Biochemist: What surface does this 76-residue minibinder cover on its target, the LCCL domain of chicken cysteine-rich secretory protein LCCL domain-containing 1?

Target sequence: TVQAITCETTVEQLCPFQKPASHCPRVYCPHNCMQANPHYARVIGTRIYSDISSICRAAVHAGVVRNEGGYVDVMPVDKRKVYIASFLNGIFSESLQNPPGKQ

Starting binder: DDIFFYRRDSEGNPFVDVEVEANESEEEKDYKVKVAKKFKENGIKARIIAPRSHKEIIERFMKENGLDVELILKDD

Backbone model:
Amino acid sequence: TVQAITCETTVEQLCPFQKPASHCPRVYCPHNCMQANPHYARVIGTRIYSDISSICRAAVHAGVVRNEGGYVDVMPVDKRKVYIASFLNGIFSESLQNPPGKQ
Amino acid sequence: DDIFFYRRDSEGNPFVDVEVEANESEEEKDYKVKVAKKFKENGIKARIIAPRSHKEIIERFMKENGLDVELILKDD
């Protein structure tokens, strides 16, 4: 089963955090997420992305899908403490340092 | 939870390479080993890619976590 999502969809909206990645549906990303407004479709990190990142823009940044869209497979993983910014595949990602605990 | 993308081979089998960077701390290396473990526990073939100079510390964290996956060493 494949779930179509938007350029703004995050992992919290897609996958229940109580379930392992095997319960996260495969998604289909629309075209042109590279051009989505970065204020509403943030990309934070490189290869492993903060859970407030856009799935589809992060997928383009990571190189697992082209800007034309396509199928993407996502695993929820434990949070990192530090996320490294980079420029990949035409997308600038943001850096972030998570405070201890949360937020 | 954070986002990690995995891939599928030509036969549709899921797999992922978890790459350790030379400048990552011991804590970040342990985190990456735990990520590889989570993939394996979920039926996704995982490999760890690490610098040759880090072989012993990655193998130690793999042993401590009970993880038996392919470790691929890269030259710097």
């Amino acid at each position: 089963t494949v779930q179509a999502i938007t350029c703004e969809t995050t992992v919290e909206q897609l996958c229940p955090f109580q379930k392992p990645a095997s319960h996260c549906p495969r998604v289909y990303c629309p075209h042109n997420c590279m051009q989505a407004n970065p204020h509403y479709a943030r990309v934070i990190g490189t290869r492993i992305y903060s859970d407030i990142s856009s799935i589809c823009r992060a997928a383009v940044h990571a190189g697992v899908v082209r800007n034309e869209g396509g199928y993407v497979d996502v695993m929820p993983v434990d949070k990192r403490k530090v996320y490294i910014a980079s420029f990949l595949n035409g997308i600038f990602s943001e850096s972030l340092q998570n405070p201890p605990g949360k937020q | 939870d954070d986002i990690f993308f995995y891939r599928r081979d030509s036969e549709g089998n899921p797999f992922v390479d978890v790459e350790v960077e030379a400048n990552e701390s011991e804590e970040e290396k342990d985190y990456k080993v735990k990520v590889a473990k989570k993939f394996k526990e979920n039926g996704i073939k995982a490999r760890i890619i690490a610098p040759r100079s880090h072989k012993e510390i990655i193998e130690r964290f793999m042993k401590e976590n009970g993880l038996d996956v392919e470790l691929i060493l890269k030259d710097d």

Structural biologist: It covers the target's strand around D73 to V77, nearby hydrophobic side chains, and the loops at R47 to D51 and D78 to Y83. The binder's first strand pairs with that target strand, and its first helix lies alongside. Every structure and binding effect here is computed, and none is measured.

Biochemist: Would I3R with F39V be considered an affinity-maturing change?

Structural biologist: No, predicted affinity erodes sharply. In the starting binder, first-strand I3 touches target V11, and helical F39 rests on target M75. The mutant cannot be placed reliably on the target, so its contacts are unknown. Adding charge at one hydrophobic contact or shrinking the other could be responsible, but their effects cannot be separated.

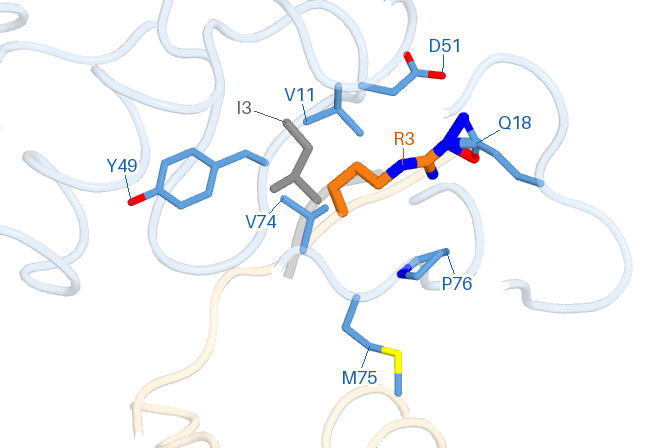
I3R is shown near target V11, Y49 and V74, with the old side chain gray, the new one orange and target residues blue. These views use one predicted model apiece and draw its polar contacts as dashes; some don't hold up in repeat predictions, and the text doesn't count them.

Biochemist: What's the binding verdict on D1M?

Structural biologist: Indifferent: no real change is predicted. At the binder's N-terminus, methionine keeps aspartate's contacts with target F17, P76 and V77 and its backbone hydrogen bond to target D51. It also replaces a like-charge approach to target D78 with packing, without evident benefit. The starting design remains the current lead.

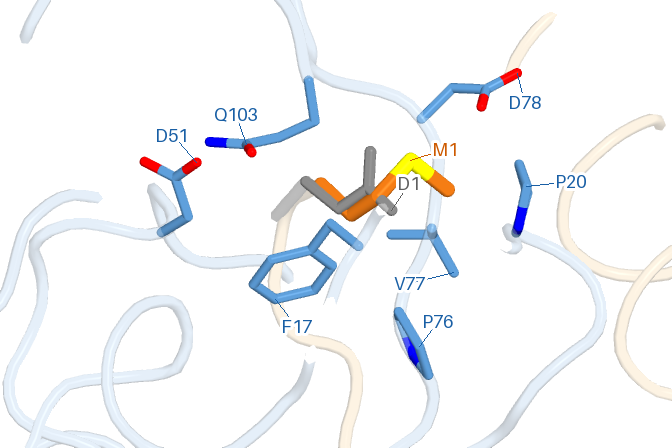
D1M is shown with target F17, D51, P76, V77 and D78.

Biochemist: Does D1K help or hurt?

Structural biologist: Neither, by prediction. Lysine forms a salt bridge with target D78, but gives up the contact with target F17 and the hydrogen bond to target D51. The gain and losses may cancel.

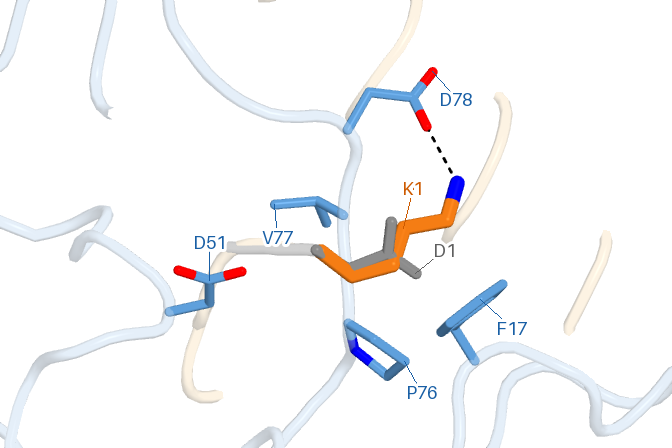
D1K is shown among target F17, D51, P76, V77 and D78.

Biochemist: Tell me whether N42I raises, lowers or preserves binding.

Structural biologist: It lowers predicted binding. Both asparagine and isoleucine at this first-helix position lie against target M75. Elsewhere, binder D1 loses touch with target F17, but the contacts offer no clear explanation for the decline.

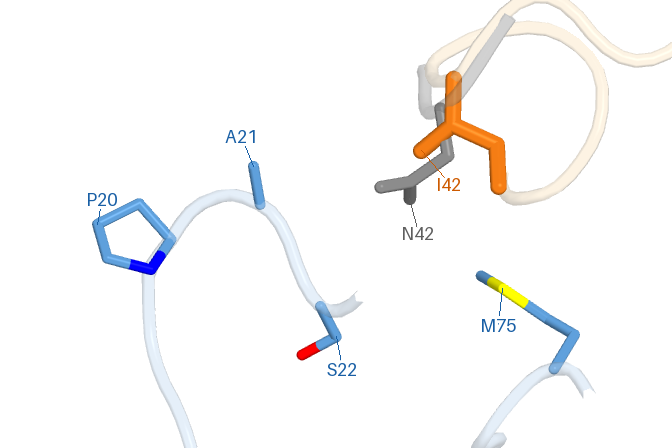
N42I is shown beside target P20, A21, S22 and M75.

Biochemist: I'm thinking about D1R. Is it worth it?

Structural biologist: Probably not; binding is predicted to fall steeply. Arginine makes a salt bridge and a backbone hydrogen bond with target D51, leaving target F17, P76 and V77. Binder E19 gains a salt bridge to target R47, but binder D2 loses its contact with target S50 and its hydrogen bond to the backbone of target D51. Since lysine is tolerated, this rearrangement seems a likelier cause than positive charge itself.

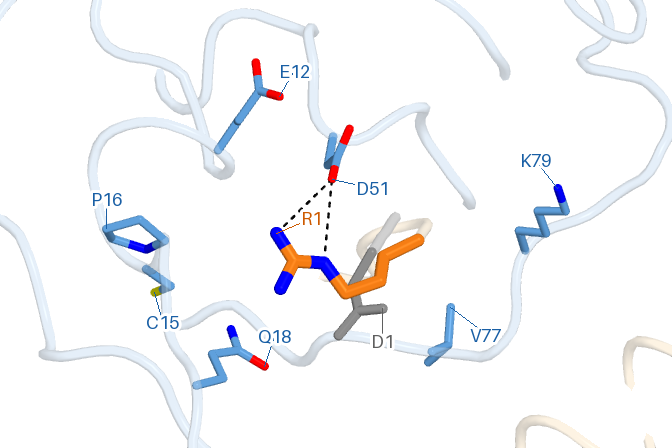
D1R is shown with target E12, D51, V77 and K79.

Biochemist: Would F4H count as affinity maturation?

Structural biologist: Yes, predicted affinity improves, and this mutant becomes the current lead. Like phenylalanine, histidine in the first strand sits against target I48 and pairs its backbone with target M75. It no longer reaches target V77, and binder F5 loses contact with target I55. A smaller, more polar ring may suit the site, though the contacts alone do not explain the gain.

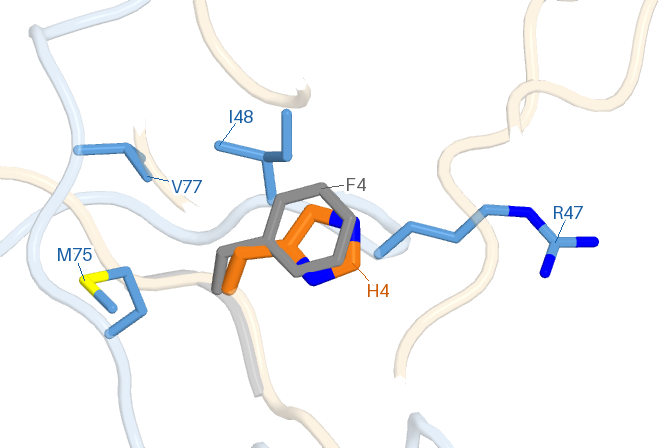
F4H is shown near target R47, I48, M75 and V77.

Biochemist: With H4 in place, what's the verdict on D2W?

Structural biologist: Unfavorable: weaker binding is predicted. In the binder's first strand, D2 hydrogen-bonds to target Y83 and to the backbone of target D51 and R80. Tryptophan keeps a bond to target Y83 and adds contact with target I48, but loses both bonds to the loop backbones. Extra bulk apparently cannot replace them.

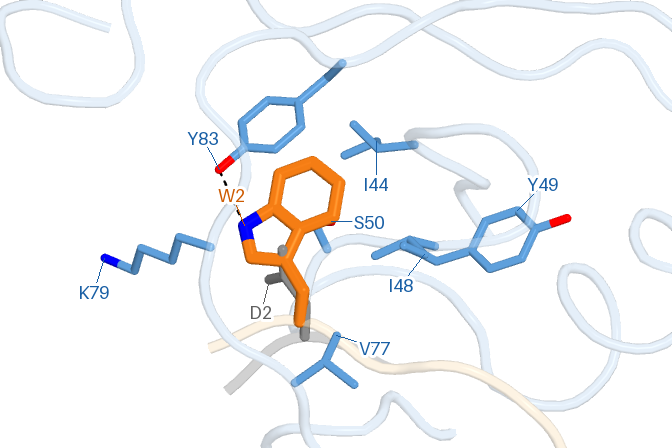
D2W is shown among target I48, Y49, S50, K79 and Y83.

Biochemist: Does E19Q help or hurt?

Structural biologist: Neither, in the predictions. On the binder's third strand, glutamine still touches target R47 but cannot form glutamate's salt bridge with it. That suggests this charge pair contributes little overall. The current lead keeps E19.

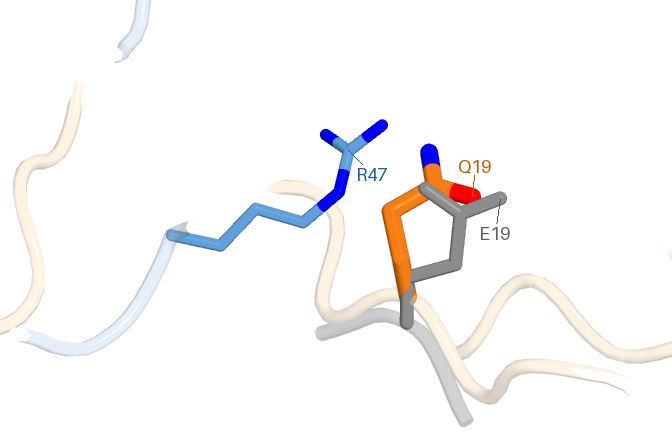
E19Q is shown beside target R47.

Biochemist: Does D2N raise, lower or preserve binding?

Structural biologist: It is expected to lower it. Asparagine is about the size of aspartate, keeps the hydrogen bond to target Y83 and removes a like charge near target D51. Yet, like tryptophan, it loses the bonds to the backbone of target D51 and R80. I infer that the carboxylate, a good acceptor for backbone NH groups, is worth more here than the repulsion costs.

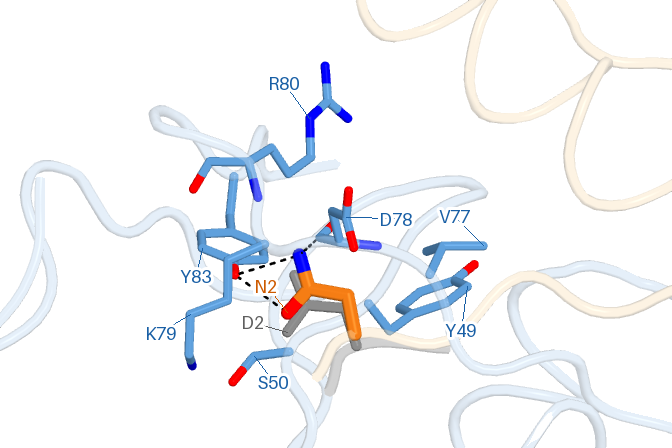
D2N is shown with target Y49, V77, K79, R80 and Y83.

Biochemist: Is D2F together with H4F worth making?

Structural biologist: Probably not; a large fall in binding is predicted. Binder F2 reaches target L96, but loses aspartate's hydrogen bonds to target D51, R80 and Y83. Binder F4 regains target V77, while binder D1 slips off target P76 and V77. Both mutations could contribute, since one removes the carboxylate and the other reverses an earlier gain.

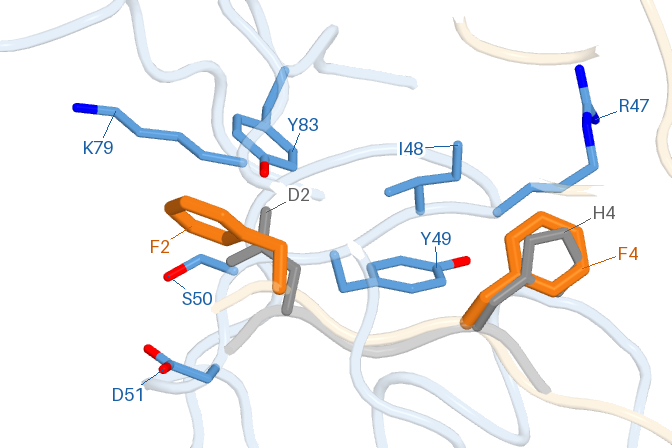
D2F and H4F are shown near target I48, Y49, D51, K79 and Y83.

Biochemist: Rate K32W: helps, hurts or neutral?

Structural biologist: Neutral, as modelled. In the first helix, lysine touches target I48 and sits near the like charge of target R80. Tryptophan removes that charge and lies against target R47 and I48, while binder D2 also picks up target I48. These changes look useful but bring no clear gain, so the current lead still carries only F4H.

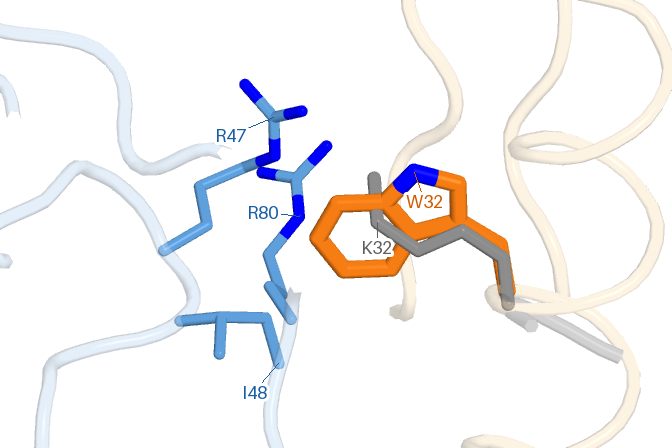
K32W is shown with target R47, I48 and R80.

Biochemist: Would D1M with K32F mature affinity?

Structural biologist: Yes, predicted affinity rises greatly, and both mutations join H4 in the current lead. Binder M1 stays on target P76 and V77, dropping the hydrogen bond to target D51 and the like charge near target D78. Binder F32 keeps target I48 and packs against target R80, where lysine places a like charge.

Elsewhere, binder R7 and E19 gain hydrogen bonds to target G63 and R47, respectively, and binder D2 meets target I48, while binder I3 loses its packing with target Y49. Replacing two repulsions with nonpolar contact may explain the gain. Neither mutation gets sole credit: D1M is neutral on the starting design, but neither appears alone alongside H4.

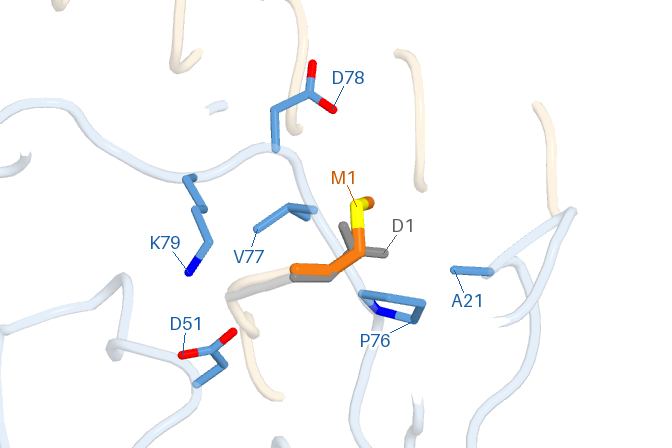
D1M is shown near target D51, P76, V77 and D78.

Biochemist: What's the binding verdict on Y6E?

Structural biologist: Unfavorable: much weaker binding is predicted. In the loop after the binder's first strand, tyrosine rests on target D73 and V74. Glutamate keeps the backbone pairing with target D73, but brings a negative charge close to it and shifts its packing to target M75. Binder R7, R8 and E27 also lose contacts with target G63, D73 and K81, respectively. Repulsion and lost packing plausibly outweigh new contacts from binder M1 and I3.

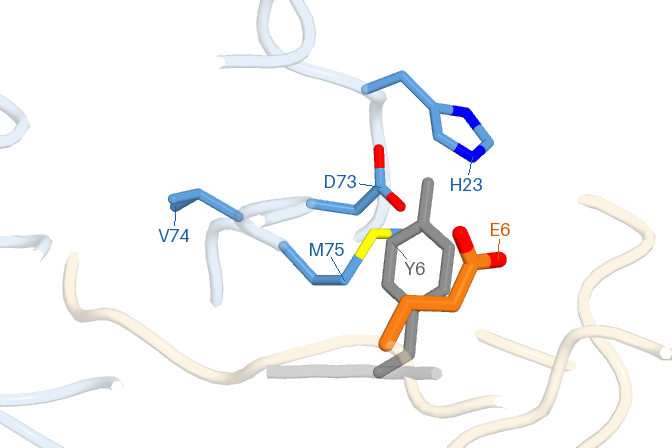
Y6E is shown beside target H23, D73, V74 and M75.

Biochemist: Does H4E with F32W help or hurt?

Structural biologist: It hurts predicted binding badly. Binder E4 keeps histidine's contacts with target I48 and M75, while binder W32 keeps target I48 and trades target R80 for R47. Binder R7 and K38 lose hydrogen bonds to the target backbone, although binder M1 and Y6 gain contacts. The new charge, the larger ring or both may be at fault.

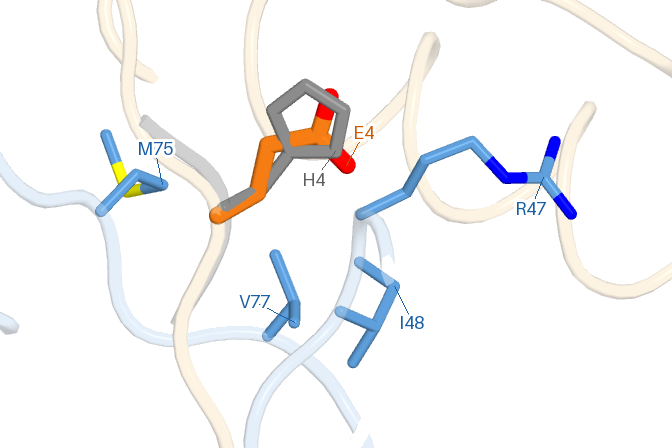
H4E is shown with target R47, I48, M75 and V77.

Biochemist: Does I49V raise, lower or preserve binding?

Structural biologist: It preserves predicted binding. Neither side chain at this position on the binder's fourth strand makes lasting contact with the target, which probably explains why trimming it matters little.

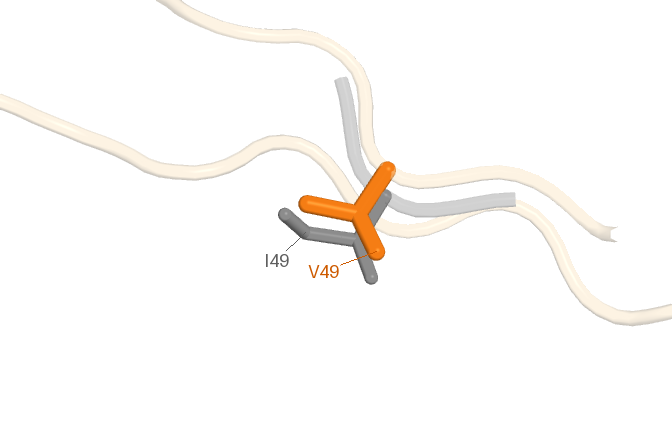
I49V is shown with no target residue close enough to draw.

Biochemist: I'm thinking about E24D. Is it worth it?

Structural biologist: Not for binding; no change is expected. In this binder loop, glutamate forms salt bridges with target R47 and R80. The shorter aspartate keeps only the bridge to target R47, which binder F32 now also touches. The other bridge seems dispensable, but the current lead keeps E24.

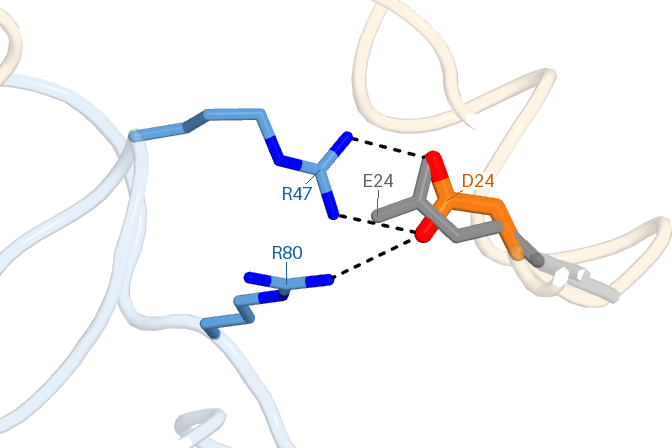
E24D is shown near target R47 and R80.

Biochemist: Rate F15Y with P51L: helps, hurts or neutral?

Structural biologist: Neutral, by prediction. These positions lie on the binder's third and fourth strands, and neither engages the target consistently before or after mutation. Neither change is carried forward.

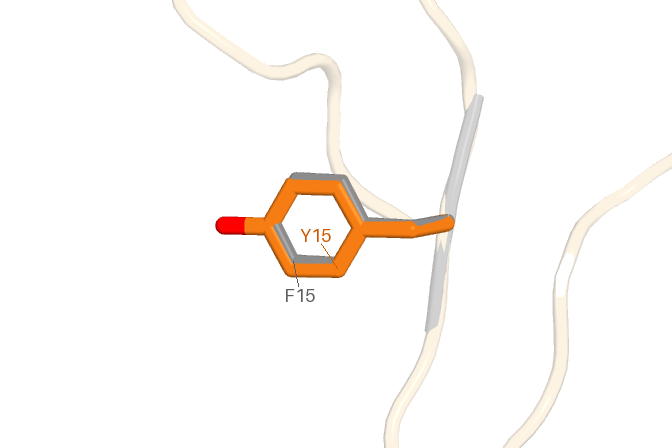
F15Y is shown with no target residue near enough to include.

Biochemist: Which design is best overall?

Structural biologist: The one carrying D1M, F4H and K32F. It is predicted to bind far better than the starting design, and its interface is modelled with confidence.

Final binder: MDIHFYRRDSEGNPFVDVEVEANESEEEKDYFVKVAKKFKENGIKARIIAPRSHKEIIERFMKENGLDVELILKDD

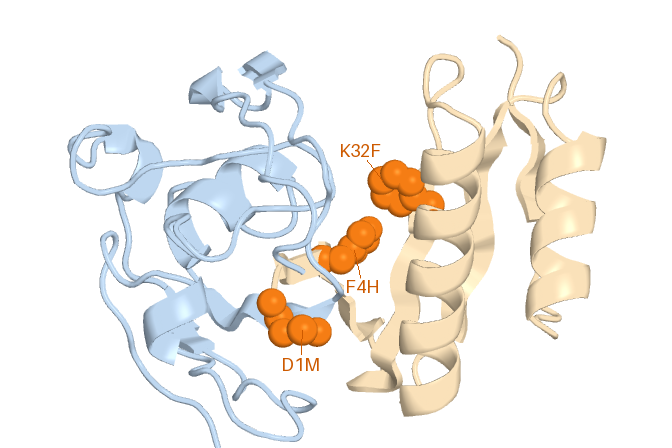
The whole final complex is shown with the target pale blue, the binder pale orange and the side chains changed by D1M, F4H and K32F as orange spheres.

Biochemist: So what does this target want from a binder?

Structural biologist: The predictions favor a binder whose first strand and following loop pair their backbone with target Y49, D73, M75 and V77. Along that strand, they favor aspartate at position 2 to hydrogen-bond with the target's loops and histidine over phenylalanine at 4, followed by tyrosine over glutamate at 6. Binder I3 and F5 supply hydrophobic contact, with F5 nestled among target Y49, A58, A59, A62, V64, V72 and V74, though no mutant isolates either.

On the binder's helix, Y31, V35, K38, F39 and N42 cover the target from M75 to D78. Phenylalanine at binder position 32, against target I48 and R80, is favored together with methionine at 1. Individual salt bridges from binder E19 and E24 appear to matter less.

The predictions argue against replacing binder D2, and against arginine at 1, glutamate at 6 or isoleucine at 42. They also disfavor the pairs I3R with F39V and H4E with F32W, each of which adds a charge to the pairing strand while altering an aromatic contact on the helix.